# Mutating a nanobody against a bacterial transposase IS200-like domain-containing protein

Target sequence: MSHVFHQLYFHFAWATHSREPLIDRDWRPQLLEVINEEVKTRGGWPIRHNAMPDHAHLLCRLPPTVLISEFIGQVKGATSFRVNKEINPKFKLRWQEGYGVLTLRKDELAKVSRYIDRQEEHHCRGTLSDLLEKFECEEDDWPEGNLLKPPEGG

Starting nanobody, numbered sequentially rather than by an antibody scheme: EVQLVESGGGLVQAGGFLRLSCELRGSIYSNNAMAWFRQAPGKEREFVAGMGYSANYAEFVKGRFTISRDNAKSTVYLQMSSLKPEDTAIYFCARVVDLGGAFGLDDVAYWGRGTQVTVSS

Backbone model:
């Protein structure tokens, strides 16, 4: 067992290809179950997740031994594969390349979980969190002068 | 709109039983960690029982209360038996963050309205 203290909480957001409304309400619960399973398989602890017709949110805890870009890329890939094979929807599920990721403090988890649970209300009422709905960075804000730049992925 | 709707409270004699229900309305999503808390007059709200990946119970209700879940109805139940006058309180259903242990007030994402349980001696 590791002798490392870690409380590493992450929020991920990602979208369907071209933001097409590919996630049908009729099989959304099945997608959410698949996401839950694939997160656990890859060493994550799922705290809360949800999906709208064109995007998804995942709040989870990850151990420090997990590469973030590999984790979310594998979760995205496995979930689209399983949905297409097991549910076989009329329009195949495809994810857009990329994802948004943020770290969170433990004391933010309840508030973010509430936001994730109420996705339909937030989208209907226009009470969206700009930060939590960010799927990709339009500008590279990595500090100039760093010799290391984080890998793209997902 | 997402809501927690409690029911099943009431007046019962000591040694009796009640079954509380909490329905999650307006949400159909998986991974529904839920918990019951209670608040007696003049006291702080305290954890009673929770259902995340597994059931968890406060020591003062061990062996007397059982939490269960019906995913098809999006409902969590608290079966209370061997009730004592000190169990008199408002019982609140809560959506909680499940980090693998017992739940505290800081883990609550949102609350239901509560249901009164009164145990007469």
């Amino acid at each position: 067992m590791s002798h490392v203290f870690h409380q590493l909480y992450f929020h991920f957001a990602w979208a369907t290809h071209s933001r097409e409304p590919l996630i049908d309400r009729d099989w959304r619960p099945q997608l959410l179950e698949v996401i839950n399973e694939e997160v656990k398989t890859r060493g994550g602890w799922p705290i809360r997740h949800n999906a709208m017709p064109d995007h998804a949110h995942l709040l989870c805890r990850l151990p420090p031994t997990v590469l973030i870009s590999e984790f979310i890329g594998q979760v995205k890939g496995a979930t689209s594969f399983r949905v297409n094979k097991e549910i076989n929807p009329k329009f195949k599920l495809r994810w857009q390349e990329g994802y948004g990721v943020l770290t969170l403090r433990k004391d933010e988890l309840a508030k973010v979980s509430r936001y994730i649970d109420r996705q339909e209300e937030h989208h209907c009422r226009g009470t969206l969190s700009d930060l939590l709905e960010k799927f990709e960075c339009e500008e590279d804000d990595w500090p100039e002068g760093n010799l290391l730049k984080p890998p793209e992925g997902g | 709109e997402v809501q927690l709707v409690e029911s099943g409270g009431g007046l019962v004699q000591a040694g009796g039983f009640l079954r509380l229900s909490c329905e999650l309305r307006g949400s159909i999503y998986s991974n529904n960690a839920m918990a019951w808390f209670r608040q007696a007059p003049g006291k702080e709200r305290e954890f009673v029982a929770g259902m995340g990946y597994s059931a968890n119970y406060a020591e003062f209700v061990k062996g007397r209360f059982t939490i269960s879940r019906d995913n098809a109805k999006s409902t969590v139940y608290l079966q209370m038996s061997s009730l004592k006058p000190e169990d008199t309180a408002i019982y609140f259903c809560a959506r909680v963050v499940d980090l693998g242990g017992a739940f505290g007030l800081d883990d609550v994402a949102y609350w239901g309205r509560g249901t009164q349980v009164t145990v007469s001696s």

Nothing here is measured in the laboratory: all structures and binding effects are computational predictions.

## Trial 1: D98N

Does D98N enhance the nanobody's binding to the target? No, it greatly reduces predicted binding compared with the starting design, which remains the reference (the best design so far).

D98, in CDR3, makes a backbone hydrogen bond with target W45. Asparagine is similar in shape but uncharged, and the variant cannot be placed reliably on the target. The charge may matter, though a backbone contact alone does not explain the loss.

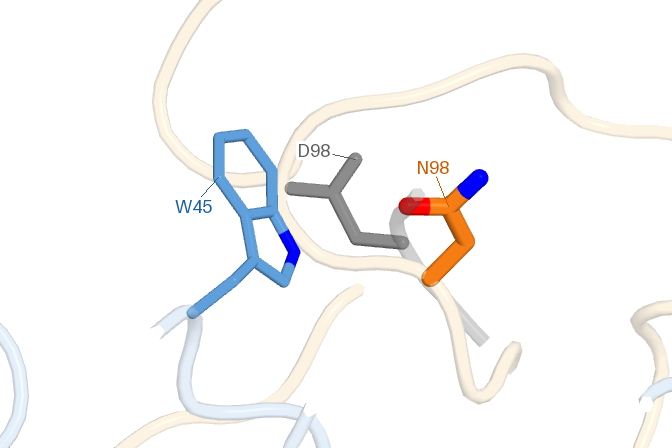
D98N overlaid on the reference pose near target W45, with the old side chain gray, the new one orange and target residues blue. Only one of the repeated predictions is pictured each time, with dashes for its possible hydrogen bonds; the text follows the consensus of the predictions, so the two can differ.

## Trial 2: Y29K

Does the Y29K variant bind the target more tightly than the reference? No; predicted binding is far weaker, and the mutation is dropped.

Y29, in CDR1, only grazes target N50 and D117, yet with lysine no dependable binding arrangement emerges. The ring may support the loop, or a positive charge may be unwelcome near target R48.

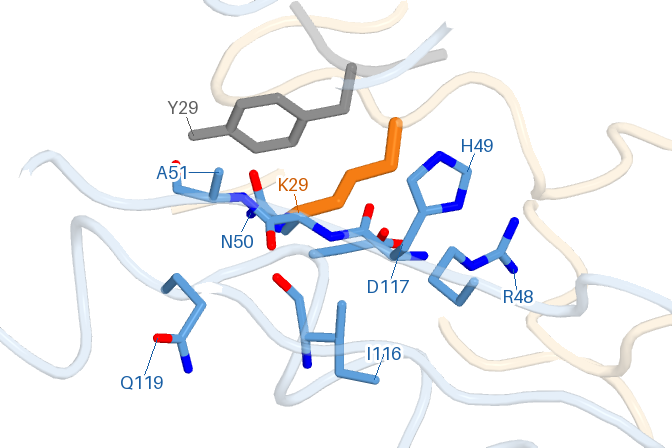
Y29K overlaid on the reference pose, with target residues including R48, H49, N50 and D117.

## Trial 3: L99P

Is L99P a help, a hindrance or neither for binding? A large hindrance in the prediction, so the reference stands.

In CDR3, L99 rests against target I47, K106 and L109. With proline, the nanobody's position becomes uncertain. Proline has less reach and restricts the backbone, so it plausibly distorts this part of the loop.

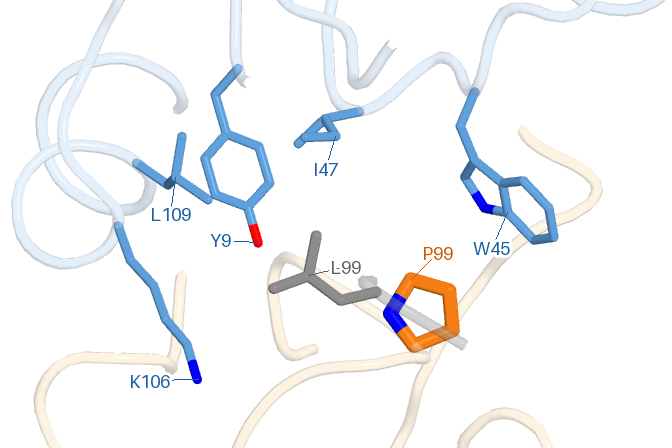
L99P beside target Y9, W45, I47, K106 and L109.

## Trial 4: V96E and A109S

Does the variant with V96E and A109S bind more tightly than the reference does? No, it is predicted to bind far less tightly, and neither mutation is kept.

Both sites are in CDR3: V96 shares a backbone hydrogen bond with target R48, and A109 sits against target A110 and R114. Making both polar leaves no trustworthy model of the complex. Either mutation could be responsible.

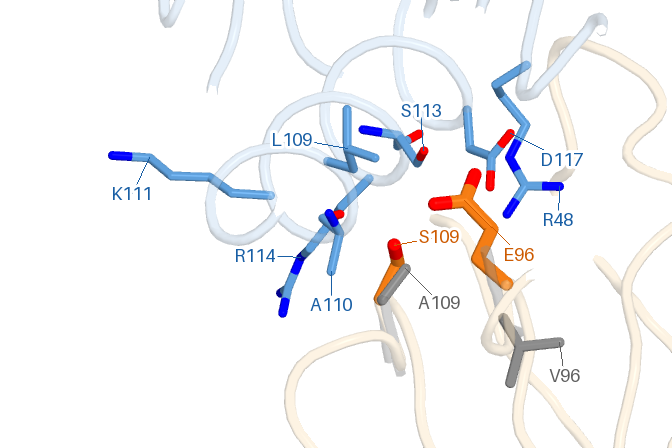
V96E and A109S overlaid on the reference pose, with target residues including R48, A110 and R114.

## Trial 5: Y29E, V96L and A109P

Do Y29E, V96L and A109P enhance binding? No, they sharply reduce computed binding, and the reference is unchanged.

The mutations alter the light CDR1 contact with target N50 and D117, along with the CDR3 positions that meet target R48, A110 and R114. The variant finds no clear placement. Losing the ring at binder position 29 would fit trial 2, but the larger leucine or rigid proline could also contribute.

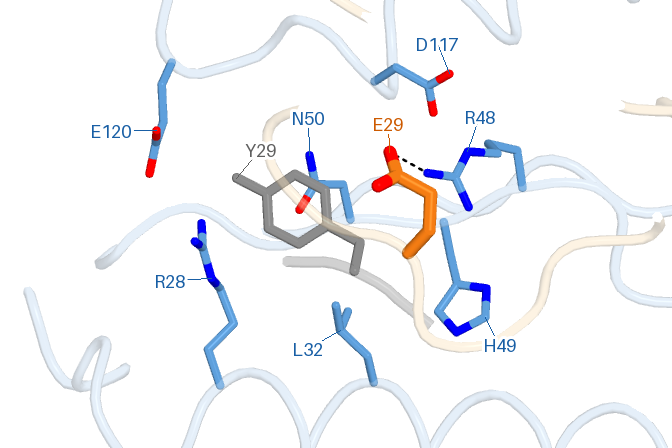
Y29E with target residues including L32, R48, H49, N50 and D117.

## Trial 6: Y29E, Y53F and G100L

With Y29E, Y53F and G100L, does the nanobody bind more tightly than the reference? No; modelled binding is much weaker, and all three are discarded.

Y53, in CDR2, lies against target K40 and W45, and G100, in CDR3, brushes that same tryptophan. The variant's contacts cannot be assigned with confidence. Phenylalanine removes only a hydroxyl, whereas leucine adds bulk at a flexible glycine and Y29E again swaps a ring for a charge. Their effects cannot be separated.

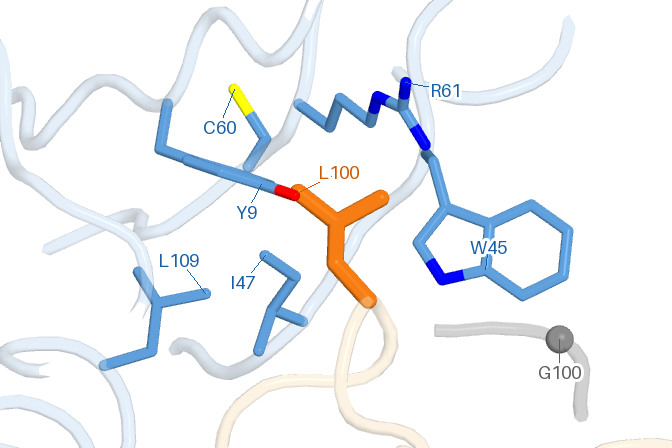
G100L overlaid on the reference pose, with target residues including W45, I47 and R61.

## Trial 7: V108L

What is the verdict on V108L: help, hindrance or neither? A major hindrance to predicted binding, so valine stays.

V108, in CDR3, has only a glancing contact with target A110. Leucine is slightly longer and branches farther from the backbone, and the variant has no well-defined bound position. The contacts do not explain so large an effect.

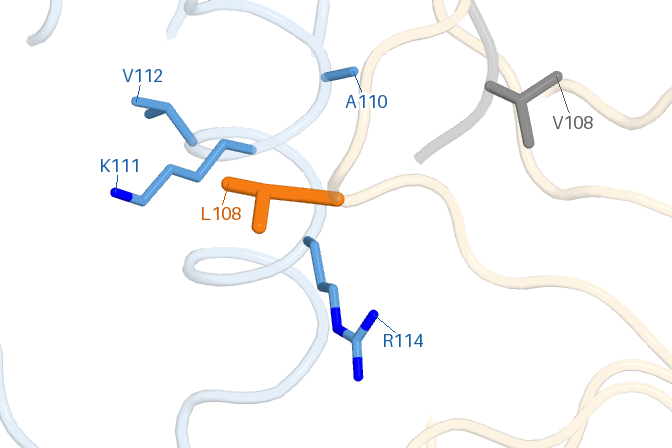
V108L overlaid on the reference pose near target A110, K111, V112 and R114.

## Trial 8: Y29F, Y53V and L99E

Does the variant with Y29F, Y53V and L99E bind more tightly than the reference does? Yes, it is predicted to bind more tightly, and it becomes the reference.

E99 retains leucine's contacts with target I47, K106 and L109. It adds salt bridges to target R61 and K106, a backbone hydrogen bond with R61, and packing and a hydrogen bond with Y9. Glutamate seems well suited here, with a hydrocarbon stem for the nonpolar residues and a carboxylate for the basic ones.

F29 stays aromatic and now nestles against target L32, R48, H49 and N50. The smaller V53 touches target W45 but no longer K40. Elsewhere, binder N32 gains a hydrogen bond to target R48, and binder D107 a salt bridge to target K106, while binder V2, V96 and A109 each lose a contact. No single mutation can take the credit.

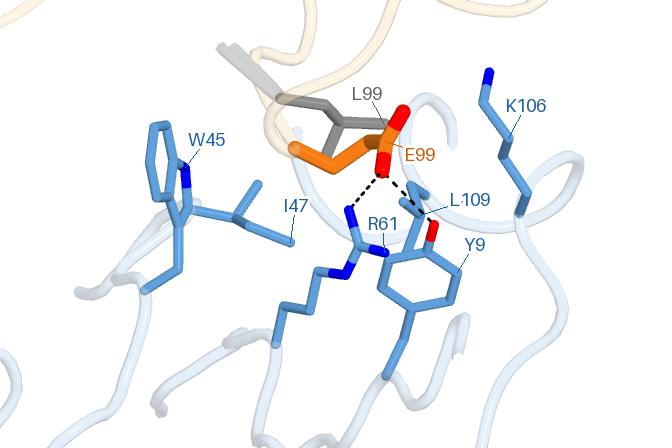
L99E among target Y9, W45, I47, R61, K106 and L109.

## Trial 9: D107W

Does D107W enhance binding to the target? No, it strongly reduces predicted binding, and aspartate is retained.

D107, in CDR3, forms a salt bridge with target K106. Tryptophan is bulky and neutral, and the variant cannot be positioned with any certainty. Loss of the charge pair is a likely cause, perhaps compounded by crowding.

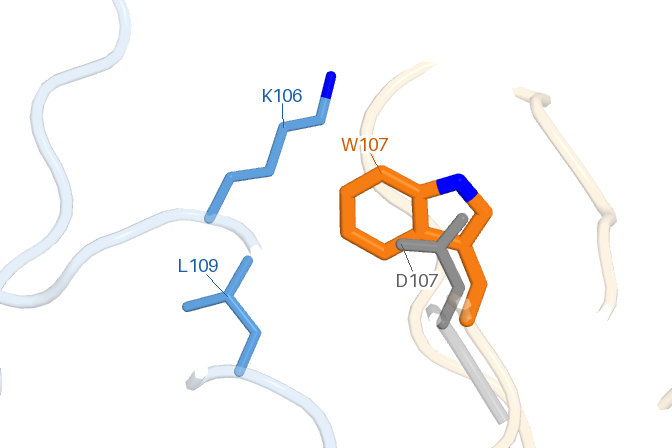
D107W near target K106 and L109.

## Trial 10: S30E, N32D and E99Y

Do S30E, N32D and E99Y make the nanobody bind more tightly than the reference? No; computed binding is far weaker, so none carries forward.

In CDR1, position 30 skims target E33 both before and after, and D32 replaces a hydrogen bond to target R48 with a salt bridge. In CDR3, Y99 still touches target Y9 and K106 and keeps the backbone bond with R61. However, it loses glutamate's salt bridges, the hydrogen bond to target Y9, and packing with I47 and L109.

Binder S27 gains a hydrogen bond to target R48, but binder N31 loses its backbone bond there, and F29 leaves target L32. The losses at position 99 plausibly outweigh the new bonds, though this trial does not isolate them.

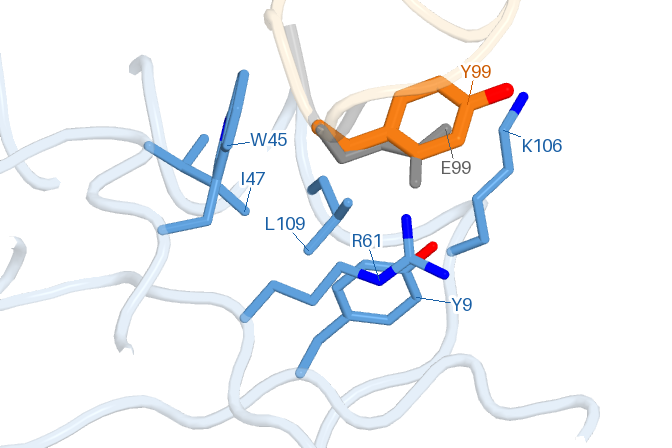
E99Y with target Y9, W45, I47, R61, K106 and L109.

## Trial 11: R95S, E99A and G100N

Are R95S, E99A and G100N together a help, a hindrance or neither? Neither, really: predicted binding is about the same, and the reference stays.

All three lie in CDR3. R95 has a salt bridge to target D117 and a hydrogen bond to S113, but sits close to the target's positively charged R48. S95 merely brushes R48, A99 has no consistent target contact, and N100 grazes target R61.

The nanobody shifts: its I28 and N31 reach target N36, and N31 also meets P46, while earlier contacts from binder F29, N31 and V53 disappear. Relief of repulsion at position 95 may offset the loss of E99, but the shift complicates that reading.

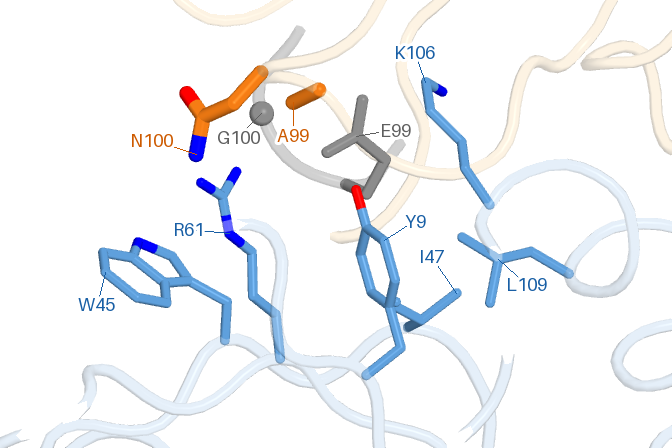
E99A and G100N with target residues including Y9, W45, R61 and K106.

## Trial 12: V97M and Y110E

Does the variant with V97M and Y110E hold the target more tightly than the reference does? No, far less tightly in the prediction, and both mutations are dropped.

In CDR3, V97 fits against target L109 and A110, while Y110 lies along target R114 and hydrogen-bonds to D117. The variant yields no reliable complex. Methionine may be too long, or glutamate may repel target D117 while giving up the ring's packing.

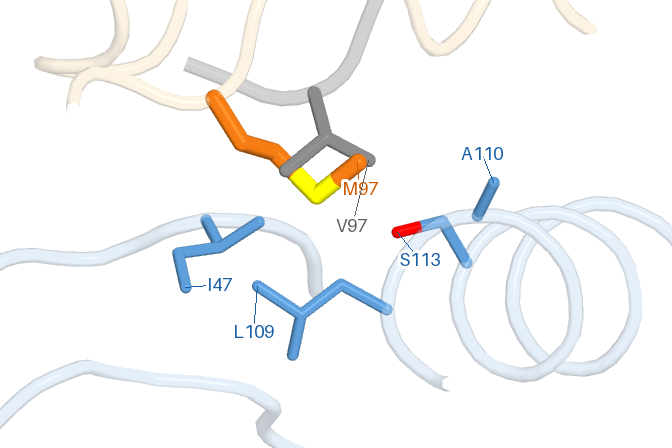
V97M near target I47, L109, A110 and S113.

## Trial 13: N31L and G100Y

Do N31L and G100Y enhance binding? No, together they greatly reduce modelled binding, leaving the reference in place.

N31, in CDR1, has a backbone hydrogen bond with target R48, and G100 lightly touches target W45 and R61. Where the variant sits is unresolved. As in trial 6, a bulky residue at position 100 may crowd the loop, although the pair is tested together.

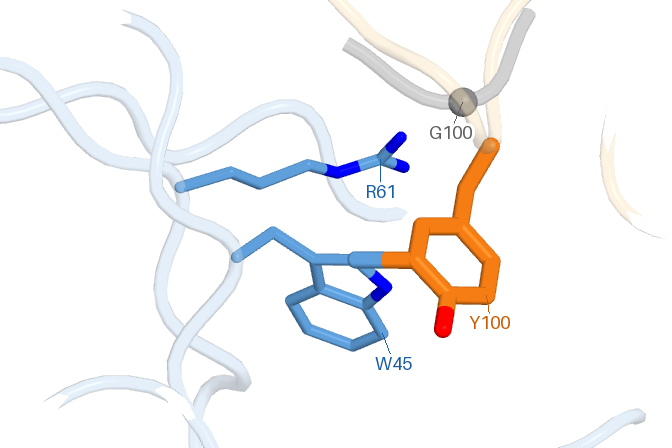
G100Y beside target W45 and R61.

## Trial 14: R95N

Does the R95N variant bind more tightly than the reference? Yes, it is predicted to bind far more tightly, and it becomes the new reference.

Arginine's bonds to target S113 and D117 disappear, but so does its positive charge beside target R48. The neutral N95 hydrogen-bonds to R48 instead. Binder I28 also settles against R48, and binder S30 hydrogen-bonds to target H49, while binder N32 loses its bond to R48.

This gain belongs to a single mutation. Replacing repulsion with a hydrogen bond appears to be worth more than the lost salt bridge, which also fits the possible compensation by R95S in trial 11.

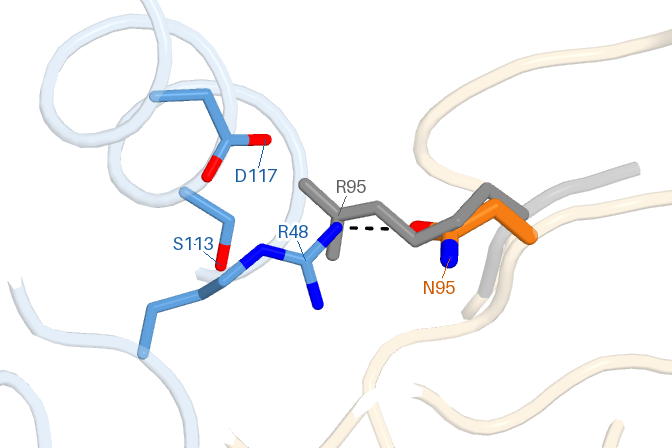
R95N with target R48, S113 and D117.

## Trial 15: N31L and V53N

What is the verdict on N31L with V53N: help, hindrance or neither? A help to predicted binding, and both join the reference.

N31 contacts the target strand at P46, I47 and R48. L31 instead leans on the target helix at L32, E33 and N36, and binder I28 moves from target R48 to P29 and L32. Binder F29 loses its contact with target L32, binder S30 loses its bond to H49, and binder E1 comes near the like-charged target E121.

In CDR2, V53 only skims target W45, and N53 is similarly peripheral to K40 and W45. Packing against the helix is therefore the likelier source of the gain, though it is not isolated. The result also points to G100Y as the trouble in trial 13, albeit in a different reference.

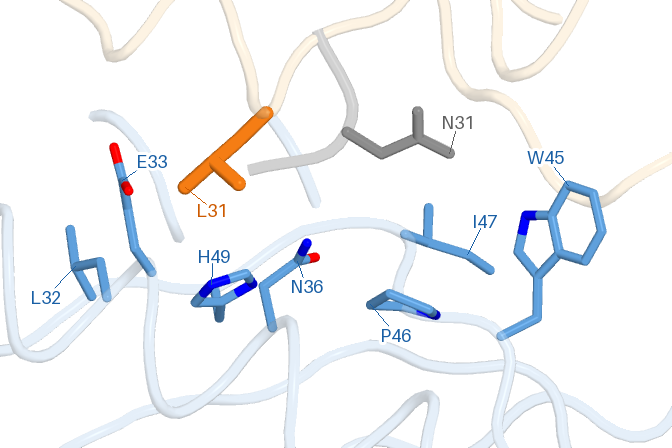
N31L with target residues including L32, E33, N36, P46 and I47.

## Trial 16: D98F

Does the D98F variant bind more tightly than the reference does? No, it is expected to bind less tightly, so D98 stays.

Both residues make the backbone hydrogen bond with target W45 and rest against it, and binder V2 gains a contact with target D117. These contacts do not explain the decline. Together with D98N, the result suggests that negative charge is useful at this CDR3 position.

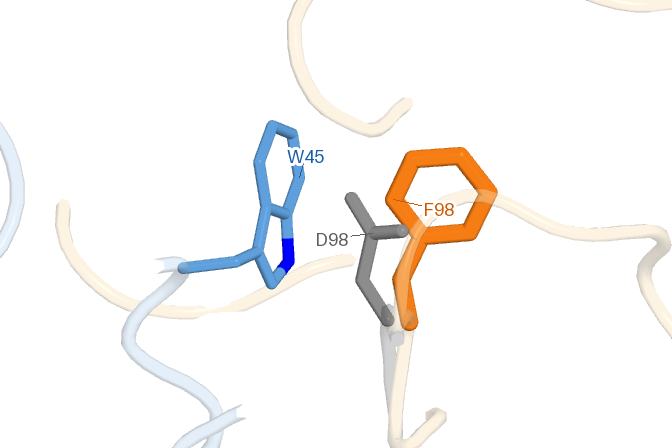
D98F beside target W45.

## The best design

The design from trial 15 is the overall best, with a confidently modelled interface and far better predicted binding than the start. Its net mutations are Y29F, N31L, Y53N, R95N and L99E.

Final sequence: EVQLVESGGGLVQAGGFLRLSCELRGSIFSLNAMAWFRQAPGKEREFVAGMGNSANYAEFVKGRFTISRDNAKSTVYLQMSSLKPEDTAIYFCANVVDEGGAFGLDDVAYWGRGTQVTVSS

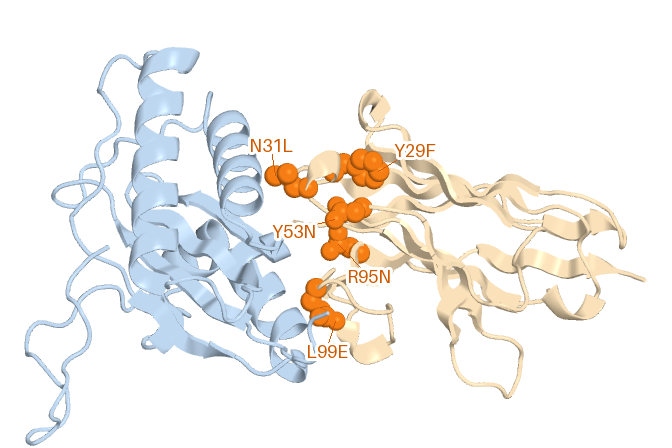
The whole final complex, with the target pale blue, the nanobody pale orange and side chains that differ from the start as orange spheres.

## What this target wants from a binder

The predictions favor an interface carried mainly by CDR3. They prefer neutral, polar asparagine at 95 facing target R48, and aspartate at 98 beside target W45. The favored design also has compact, nonpolar V97 against target I47, L109 and A110. Its acidic E99 reaches target Y9, R61 and K106, and D107 pairs with K106 too. Small A109 and aromatic Y110 meet the target helix around R114 and D117.

In CDR1, the predictions favor nonpolar I28 and L31 against the helix around target L32, with binder N32 hydrogen-bonding to target R48. An aromatic residue at binder position 29 fares better than a charged one.

In the binder, they argue against arginine at 95, removing the charge at 98, proline at 99, tryptophan at 107 and leucine at 108. Bulky residues at 100 and changes at 96, 97, 109 and 110 also look risky, although that evidence comes only from combined mutations.